Side-chain substitutions in a minibinder for a CheW-like protein

The target is a CheW-like domain-containing protein from Bacillaceae.

Target sequence: MDKYVIFRVEREQYAVSIAYVVSIEKMTEPTAVPHMPDYMAGVVRIRGELVPVLDMRELLYGRAIEETDQTRLIVAAVDGLSVAFIVDEAKEIADIEPEAIKPLQLMSAERTPYVVGMAAQADRLLTVLDPRVLFAHLDEAEEIREQVAAAQAAARAGETV

Starting binder sequence: METKEEKIEKVKEVLFRQFFNIYKYLGGGKYSKIGASYLIHAMFAIDYYLSKGVSKEDIKDALNEAYEEAKKENPDSEEKFKEFLEKLKKKLNQ

Here is the predicted structure of the unmutated complex.
């Protein structure tokens, strides 16, 4: 059995392997970055590093999240970058048998390569996501990496001046 | 242990949520290639409850009921709902 963070976006439940999760944080106001896509809410500083903040409701449903006291940031490691995902609720950590995760059909793979599969657990259906593939699937992924790297480099250069 | 009636109600609820996602969010359009989640959730729910012994006929009834409920709540989206309904029915008949 592997451990997953269970979270909600809109009315649907999702799971991400804890192996990718750096932390779960209360929502803080991101600093906006001009000329970035609507799903990029901005950047936040987490333990000295600038972390891009992506709105999961915007990504999956096309409309921005409405912040509540349940709103959380799930910070995930995606190939040398930490990325914070805004979710409507971070619920719990659950064990999911690898065999319980059913892979999706070919059409789904073309449109949603970031979906590892679906699992039924207790009374709920979970969409299992790979955050590395999700981030890599974004049309703007390279631009986001470049902006974060440039912002971090500018911060370090300012410290030495 | 779930009864048959409880399983049918659960698949209907999942299917209704997918119609809701269609009418509430697809008008934005900007990230539609990412937002195909409603189709995935619906297809998985159908496959899952078929595997739990819910008949194809009961799934079709649940799907039609979910469609009618969604149409009542947003009649202006009927064409999008019909498109989704027919896609799922085609899948179910295979």
């Amino acid at each position: 059995m592997d451990k997953y963070v269970i979270f909600r976006v809109e009315r649907e439940q999702y799971a991400v392997s804890i192996a990718y999760v750096v932390s779960i944080e209360k929502m803080t106001e991101p600093t906006a970055v001009p000329h970035m896509p609507d799903y990029m809410a901005g950047v936040v500083r987490i333990r000295g590093e600038l972390v891009p903040v992506l709105d999961m409701r915007e990504l999956l449903y096309g409309r921005a999240i409405e912040e509540t006291d349940q709103t959380r940031l799930i910070v995930a490691a995606v190939d040398g970058l930490s990325v914070a995902f805004i979710v409507d609720e971070a619920k719990e950590i659950a064990d999911i048998e690898p065999e319980a995760i059913k892979p999706l059909q070919l059409m789904s793979a073309e449109r949603t390569p970031y979906v590892v599969g679906m699992a039924a657990q207790a009374d709920r259906l979970l969409t299992v996501l790979d955050p590395r593939v999700l981030f890599a699937h974004l049309d703007e992924a390279e631009e986001i990496r470049e902006q974060v790297a440039a912002a971090q480099a500018a911060a370090r250069a300012g410290e030495t001046v | 242990m779930e009864t048959k009636e409880e399983k049918i109600e659960k698949v209907k609820e999942v299917l209704f949520r997918q119609f809701f996602n269609i009418y509430k969010y697809l008008g934005g359009g900007k990230y539609s290639k990412i937002g195909a989640s409603y189709l995935i959730h619906a297809m998985f729910a159908i496959d899952y409850y078929l595997s739990k012994g819910v008949s194809k006929e009961d799934i079709k009834d649940a799907l039609n009921e979910a469609y009618e409920e969604a149409k009542k709540e947003n009649p202006d989206s009927e064409e999008k709902f019909k498109e989704f309904l027919e896609k799922l029915k085609k899948k179910l008949n295979q």

Every structure and every effect on binding described here is a computed prediction, plausible but not measured.

The first step makes the substitution F20E in helix 1 of the binder, and the variant ranks better than the start. Binder Phe20 lies against target Arg11, whereas Glu20 forms a salt bridge with it. A complementary charge probably suits this arginine better than an aromatic ring does. Hydrogen bonds also appear from binder Ser37 to the backbone of target Leu60 and from binder His41 to target Tyr14. This variant becomes the current lead.

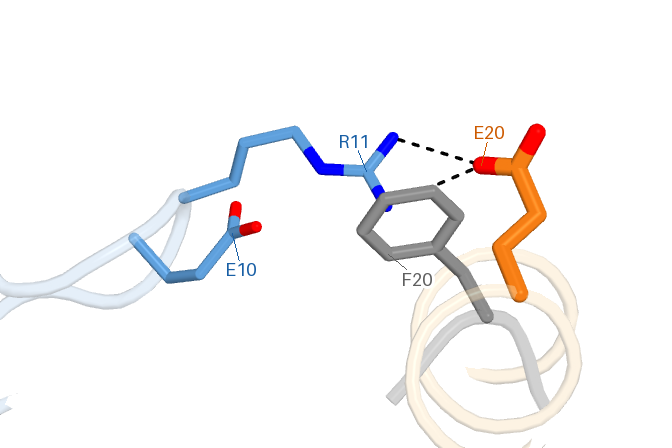
F20E beside target Glu10 and Arg11, with the old side chain in gray, the new one in orange and target residues in blue. These views use one predicted model apiece and draw its polar contacts as dashes; the text follows the consensus of the predictions, so the two can differ.

S37L, in helix 2, brings a predicted gain and is carried forward. Binder Ser37 touches target Leu60 and Tyr61 and donates a hydrogen bond to the Leu60 backbone; leucine keeps only the packing against Leu60. The binder settles into a different position, in which its Ala36 reaches target Arg111 and its Ile40 reaches target Ser108 and Met118. Nonpolar contact and the reseating of helix 2 seem to outweigh the lost hydrogen bond.

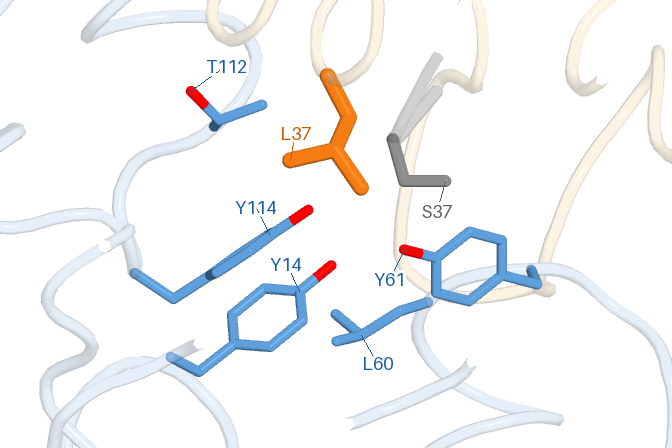
S37L with target Tyr14, Leu60, Tyr61, Thr112 and Tyr114.

The next step, N21E+F44Y, scores far below the current lead. In helix 1, binder Asn21 only grazes the target, while Glu21 meets target Tyr61 and pairs with Arg63, but also approaches the like charge of Glu10. Binder Tyr25 loses its hold on target Glu10 and Arg63. In helix 2, Tyr44 keeps most of the phenylalanine's contacts, though not target Ala120, and brings a hydroxyl to a largely nonpolar patch. Either repulsion or the cost of burying a polar group could be responsible, and both substitutions are dropped.

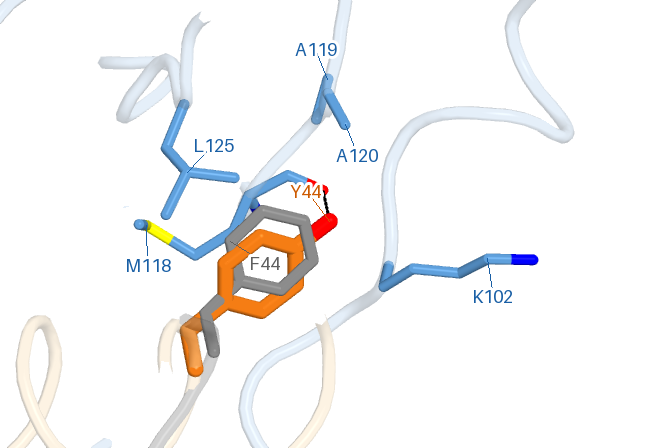
F44Y with target Lys102, Met118, Ala119, Ala120 and Leu125.

With Q18K+Y25E, the design is far less likely to bind, by the model. In the current lead, binder Gln18 hydrogen-bonds to target Glu12, and binder Tyr25 hydrogen-bonds to target Glu10 while resting on Tyr61 and Arg63. The variant cannot be placed reliably on the target, so its contacts are unknown. A carboxylate at position 25 might repel Glu10, but the loss cannot be assigned to either helix 1 substitution.

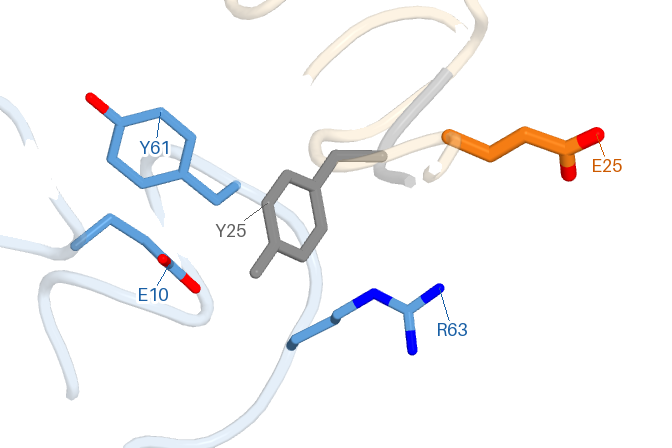
Y25E with target Glu10, Tyr61 and Arg63.

K91L, in helix 4, ranks worse. Binder Lys91 only brushes target Gln105, and the leucine is just as marginal beside target Leu106. Elsewhere, binder Lys30 and Tyr31 gain contacts with target Leu59, and binder Ile34 leaves target Tyr61. These changes offer no clear explanation, and the lysine stays.

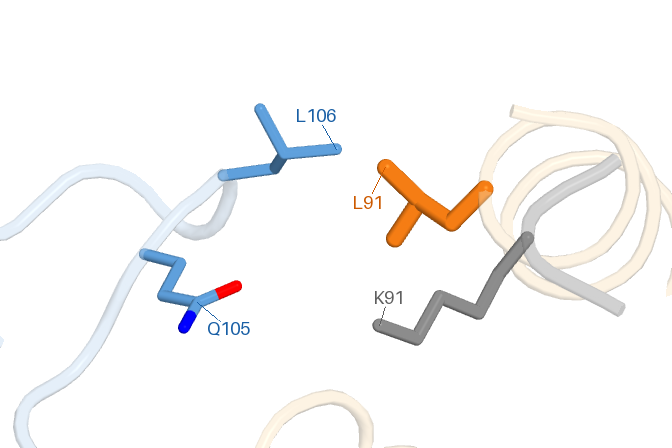
K91L near target Gln105 and Leu106.

Y25T+G35W scores above the current lead. The smaller binder Thr25 gives up the tyrosine's contacts with target Glu10 and Arg63, but stays against Tyr61 and hydrogen-bonds to its backbone. Nearby, binder Asn21 comes to rest on Tyr61 and binder Lys24 on Arg63, which suggests a snugger fit for this part of helix 1. Position 35, in helix 2, has no lasting contact with the target as either glycine or tryptophan, although replacing a flexible glycine could steady the helix. Their contributions cannot be separated, and both substitutions are carried forward.

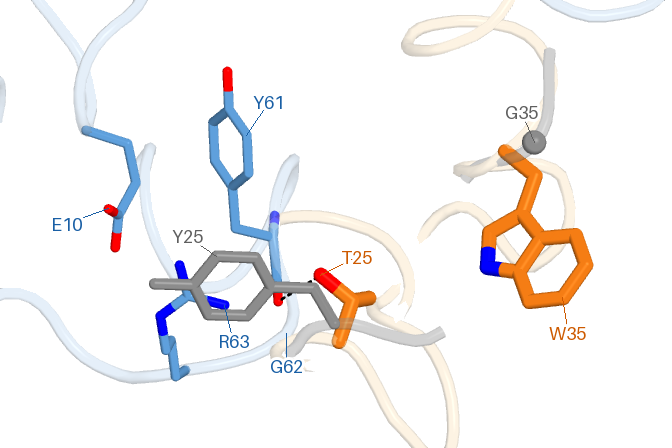
Y25T+G35W with target Glu10, Tyr61, Gly62 and Arg63.

A large predicted loss follows from F44L. Binder Phe44 spreads across target Met118, Ala119, Ala120 and Leu125, a nonpolar surface formed by strands. Leu44 retains Met118 and picks up target Leu104 but leaves the rest, and the binder shifts, parting its Ile40 from target Ser108. Hydrophobicity alone is apparently not enough here: the patch seems to call for the reach and flat face of a ring.

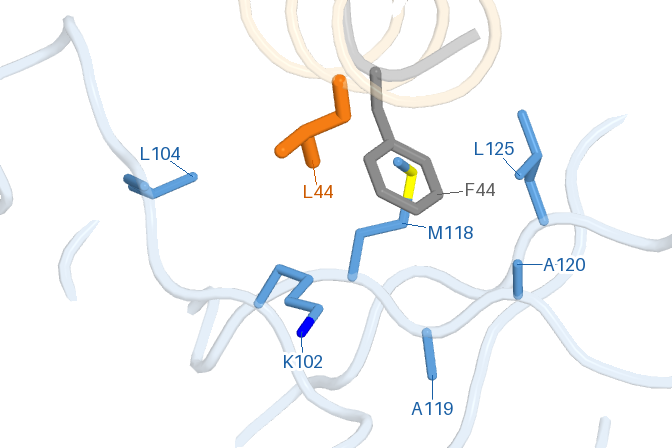
F44L with target Leu104, Met118, Ala119, Ala120 and Leu125.

The Q18H variant is predicted to bind much more weakly. Binder His18 still touches target Glu12, but the hydrogen bond made by Gln18 is gone. Since the other contacts hold, that bond is the likeliest cause. Histidine can donate hydrogen bonds too, but its rigid ring may be unable to put a donor where the flexible glutamine puts its amide.

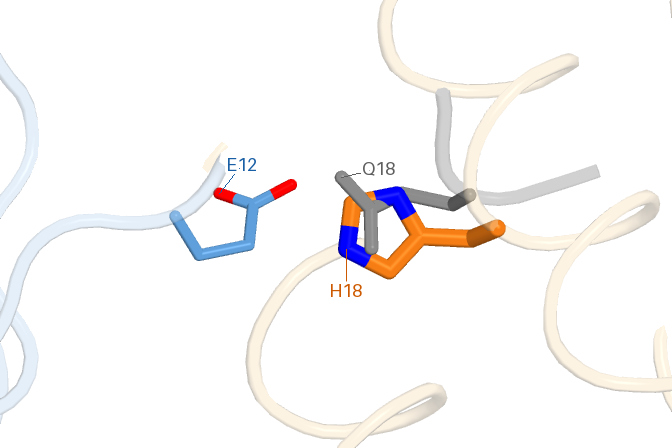
Q18H beside target Glu12.

R17K, at the neighboring position in helix 1, ranks worse than the current lead. Both side chains lie along target Arg11 and hydrogen-bond to its backbone, but only binder Arg17 forms a salt bridge with target Glu12. Lysine avoids the close approach of like charges at Arg11, and binder Asn21 gains a hydrogen bond to Glu12, yet these seem not to compensate. The broad guanidinium group probably serves better because it can engage backbone and carboxylate together.

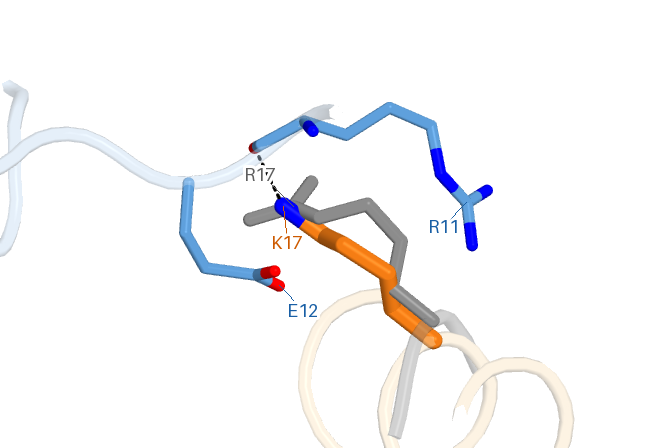
R17K beside target Arg11 and Glu12.

The step R17Y+A45V scores far below the current lead. Binder Tyr17 keeps the bond to the backbone of target Arg11 and adds one to Glu10, but it meets Glu12 without a complementary charge. In helix 2, binder Val45 presses on target Leu125, which Ala45 scarcely reaches. Binder Asn21 and His41 gain contacts as well, so added contacts are no assurance of a better rank. Loss of the salt bridge would agree with R17K, though crowding at position 45 may also contribute.

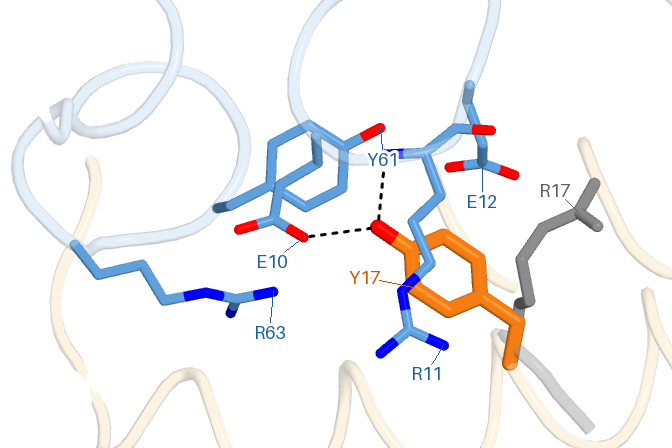
R17Y with target Glu10, Arg11, Glu12, Tyr61 and Arg63.

R17K+L39M gives a predicted loss. Binder Lys17 again holds target Arg11 without bridging to Glu12, and neither leucine nor methionine at binder position 39, in helix 2, makes a persistent contact with the target. The outcome resembles that of R17K alone, so the lysine probably accounts for it, with no sign of rescue by the methionine.

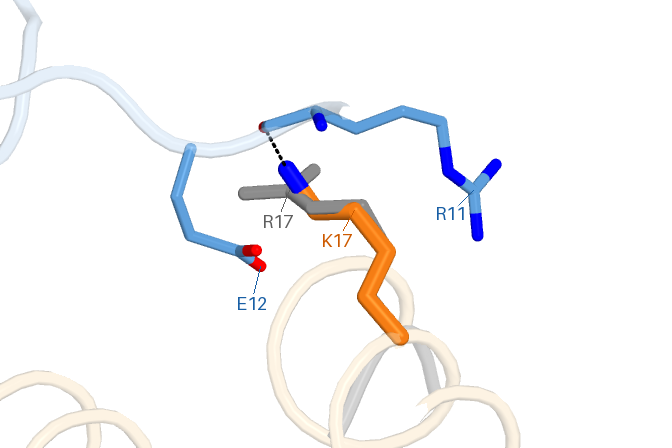
R17K, from the pair R17K+L39M, with target Arg11 and Glu12.

F16M+L37P makes the design far less likely to bind, by the model. Binder position 16, in helix 1, stays off the interface with either residue. Pro37 touches target Tyr61 as well as Leu60, and the binder moves: its Lys30 and Tyr31 engage target Glu58, while its Asn21 and Lys24 leave target Tyr61 and Arg63. Binder Tyr38 also loses a hydrogen bond to the Leu60 backbone. Proline lacks an amide hydrogen and may distort helix 2, although an effect of Met16 on the binder's own fold cannot be excluded.

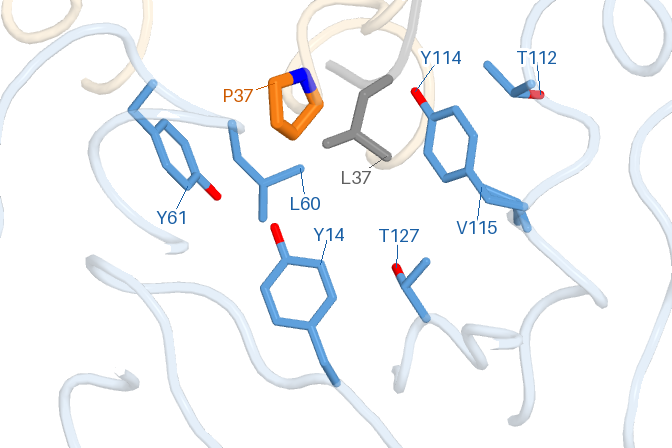
L37P with nearby target residues, including Tyr14, Leu60, Tyr61 and Tyr114.

A45K ranks far worse. Binder Ala45 sits at the very edge of contact with target Leu125, and with lysine there the prediction finds no dependable arrangement of the complex. There are no new contacts to interpret, but a long, charged side chain plausibly fits poorly in a small space beside a leucine. A need for small size would also fit the earlier variant containing Val45.

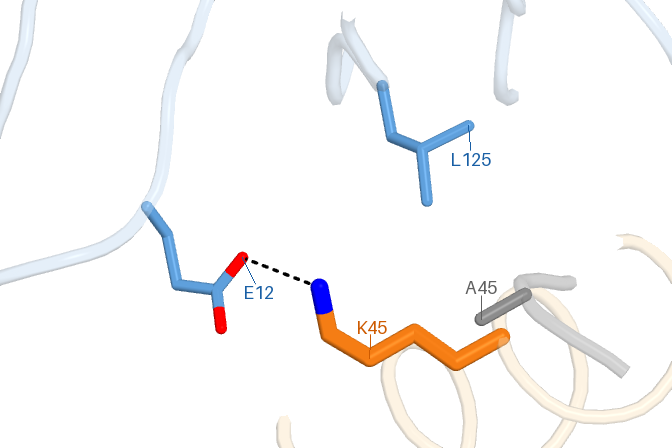
A45K with target Glu12 and Leu125.

For Q18R, the result is a large predicted loss. Arginine might seem a natural partner for target Glu12, yet replacing binder Gln18 and its hydrogen bond leaves the binder's placement uncertain, as happens in the variant containing Lys18. Taken with Q18H, this suggests that the site depends on the size and geometry of the glutamine amide, which a positive charge cannot replace.

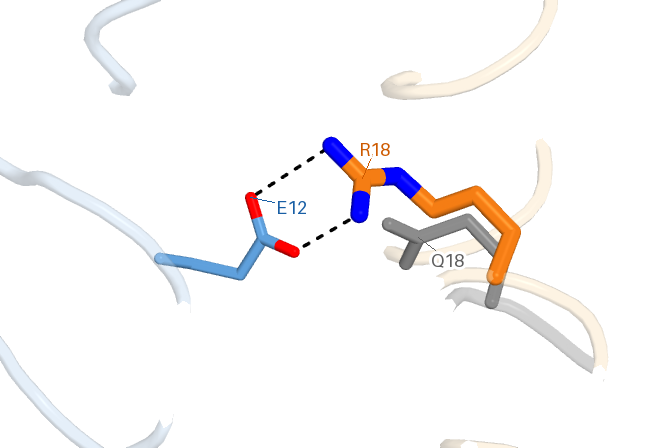
Q18R beside target Glu12.

L37M is predicted to bind much more weakly than the current lead. Binder Leu37 rests on target Leu60 alone, whereas the longer methionine extends to Tyr14 and Tyr61 too. The binder is displaced, its Tyr38 losing the bond to the Leu60 backbone and its Phe44 slipping off target Ala120. Serine, proline and methionine at position 37 all reach Tyr61, and each occurs in a design ranked below its leucine counterpart. The shape of leucine may therefore matter chiefly for how it seats helix 2.

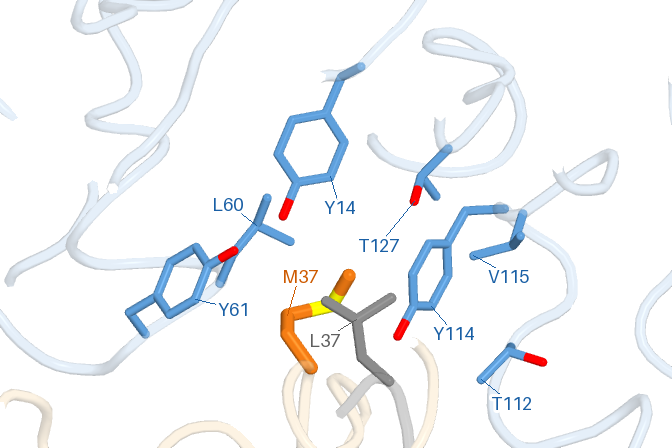
L37M with nearby target residues, including Tyr14, Leu60, Tyr61 and Thr127.

A36Y+H41I, both in helix 2, ranks better and becomes the current lead. Binder Tyr36 keeps the alanine's contact with target Arg111 and adds a hydrogen bond to it. Binder His41 lies against target Glu12 and hydrogen-bonds to Thr127, while Ile41 only skims these residues, Tyr14 and Met118. Elsewhere, binder Tyr31 reaches target His137 and binder Tyr48 bonds to target Asp123, although binder Lys33 comes near the like charge of Arg111. The gain could come from the new tyrosine, from removing a polar ring from a partly nonpolar surface, or from both.

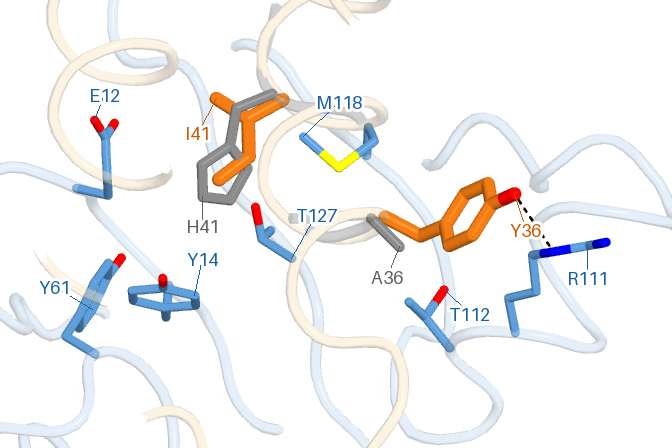
A36Y+H41I with target residues including Glu12, Tyr14, Arg111, Met118 and Thr127.

The best design of the series carries F20E+Y25T+G35W+A36Y+S37L+H41I. It ranks far better than the start, and its interface is predicted with confidence.

Final binder sequence: METKEEKIEKVKEVLFRQFENIYKTLGGGKYSKIWYLYLIIAMFAIDYYLSKGVSKEDIKDALNEAYEEAKKENPDSEEKFKEFLEKLKKKLNQ

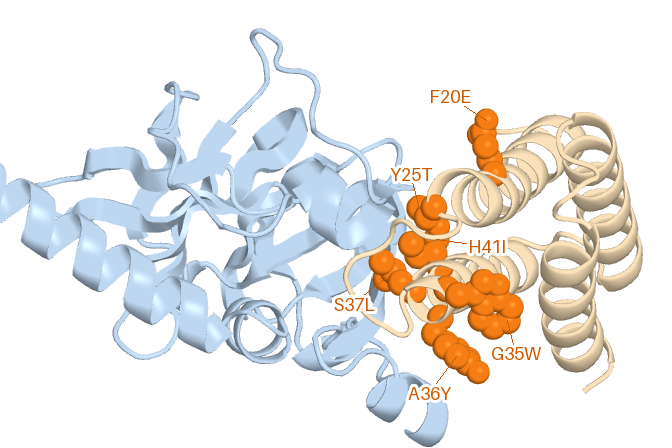
The whole final complex, with the target in pale blue, the binder in pale orange and side chains that differ from the start as orange spheres.

On helix 1 of the binder, the predictions favor a polar face: arginine at 17 for a salt bridge to target Glu12, glutamine at 18 for a hydrogen bond to the same residue, and Asn21 and Thr25 against target Tyr61. Glutamate is preferred to phenylalanine at 20, although in the final complex it is binder Glu13 that pairs with target Arg11.

On helix 2, they favor nonpolar side chains of particular shapes: phenylalanine at 44 over target Met118, Ala119, Ala120 and Leu125, flanked by binder Ile40 and Tyr48, with a small alanine at 45. Leucine is preferred at 37, even though it is not among the steady contacts of the final complex. Binder Tyr36 engages target Arg111, Tyr38 holds the backbone of target Leu60, and Tyr31 in the preceding loop covers the target surface around Leu59, Tyr114 and Leu134. Thr25 with Trp35, and Tyr36 with Ile41, are supported only as pairs.

The predictions disfavor lysine at binder position 17, histidine or arginine at 18, methionine at 37, leucine at 44 or 91, and lysine at 45. Tyrosine at 17 or 44, lysine at 18, glutamate at 21 or 25, proline at 37 and valine at 45 are suspect, though each appears only alongside another substitution. In these models, the target rewards well-placed polar groups and closely fitting nonpolar shapes more than added contact or opposite charge alone.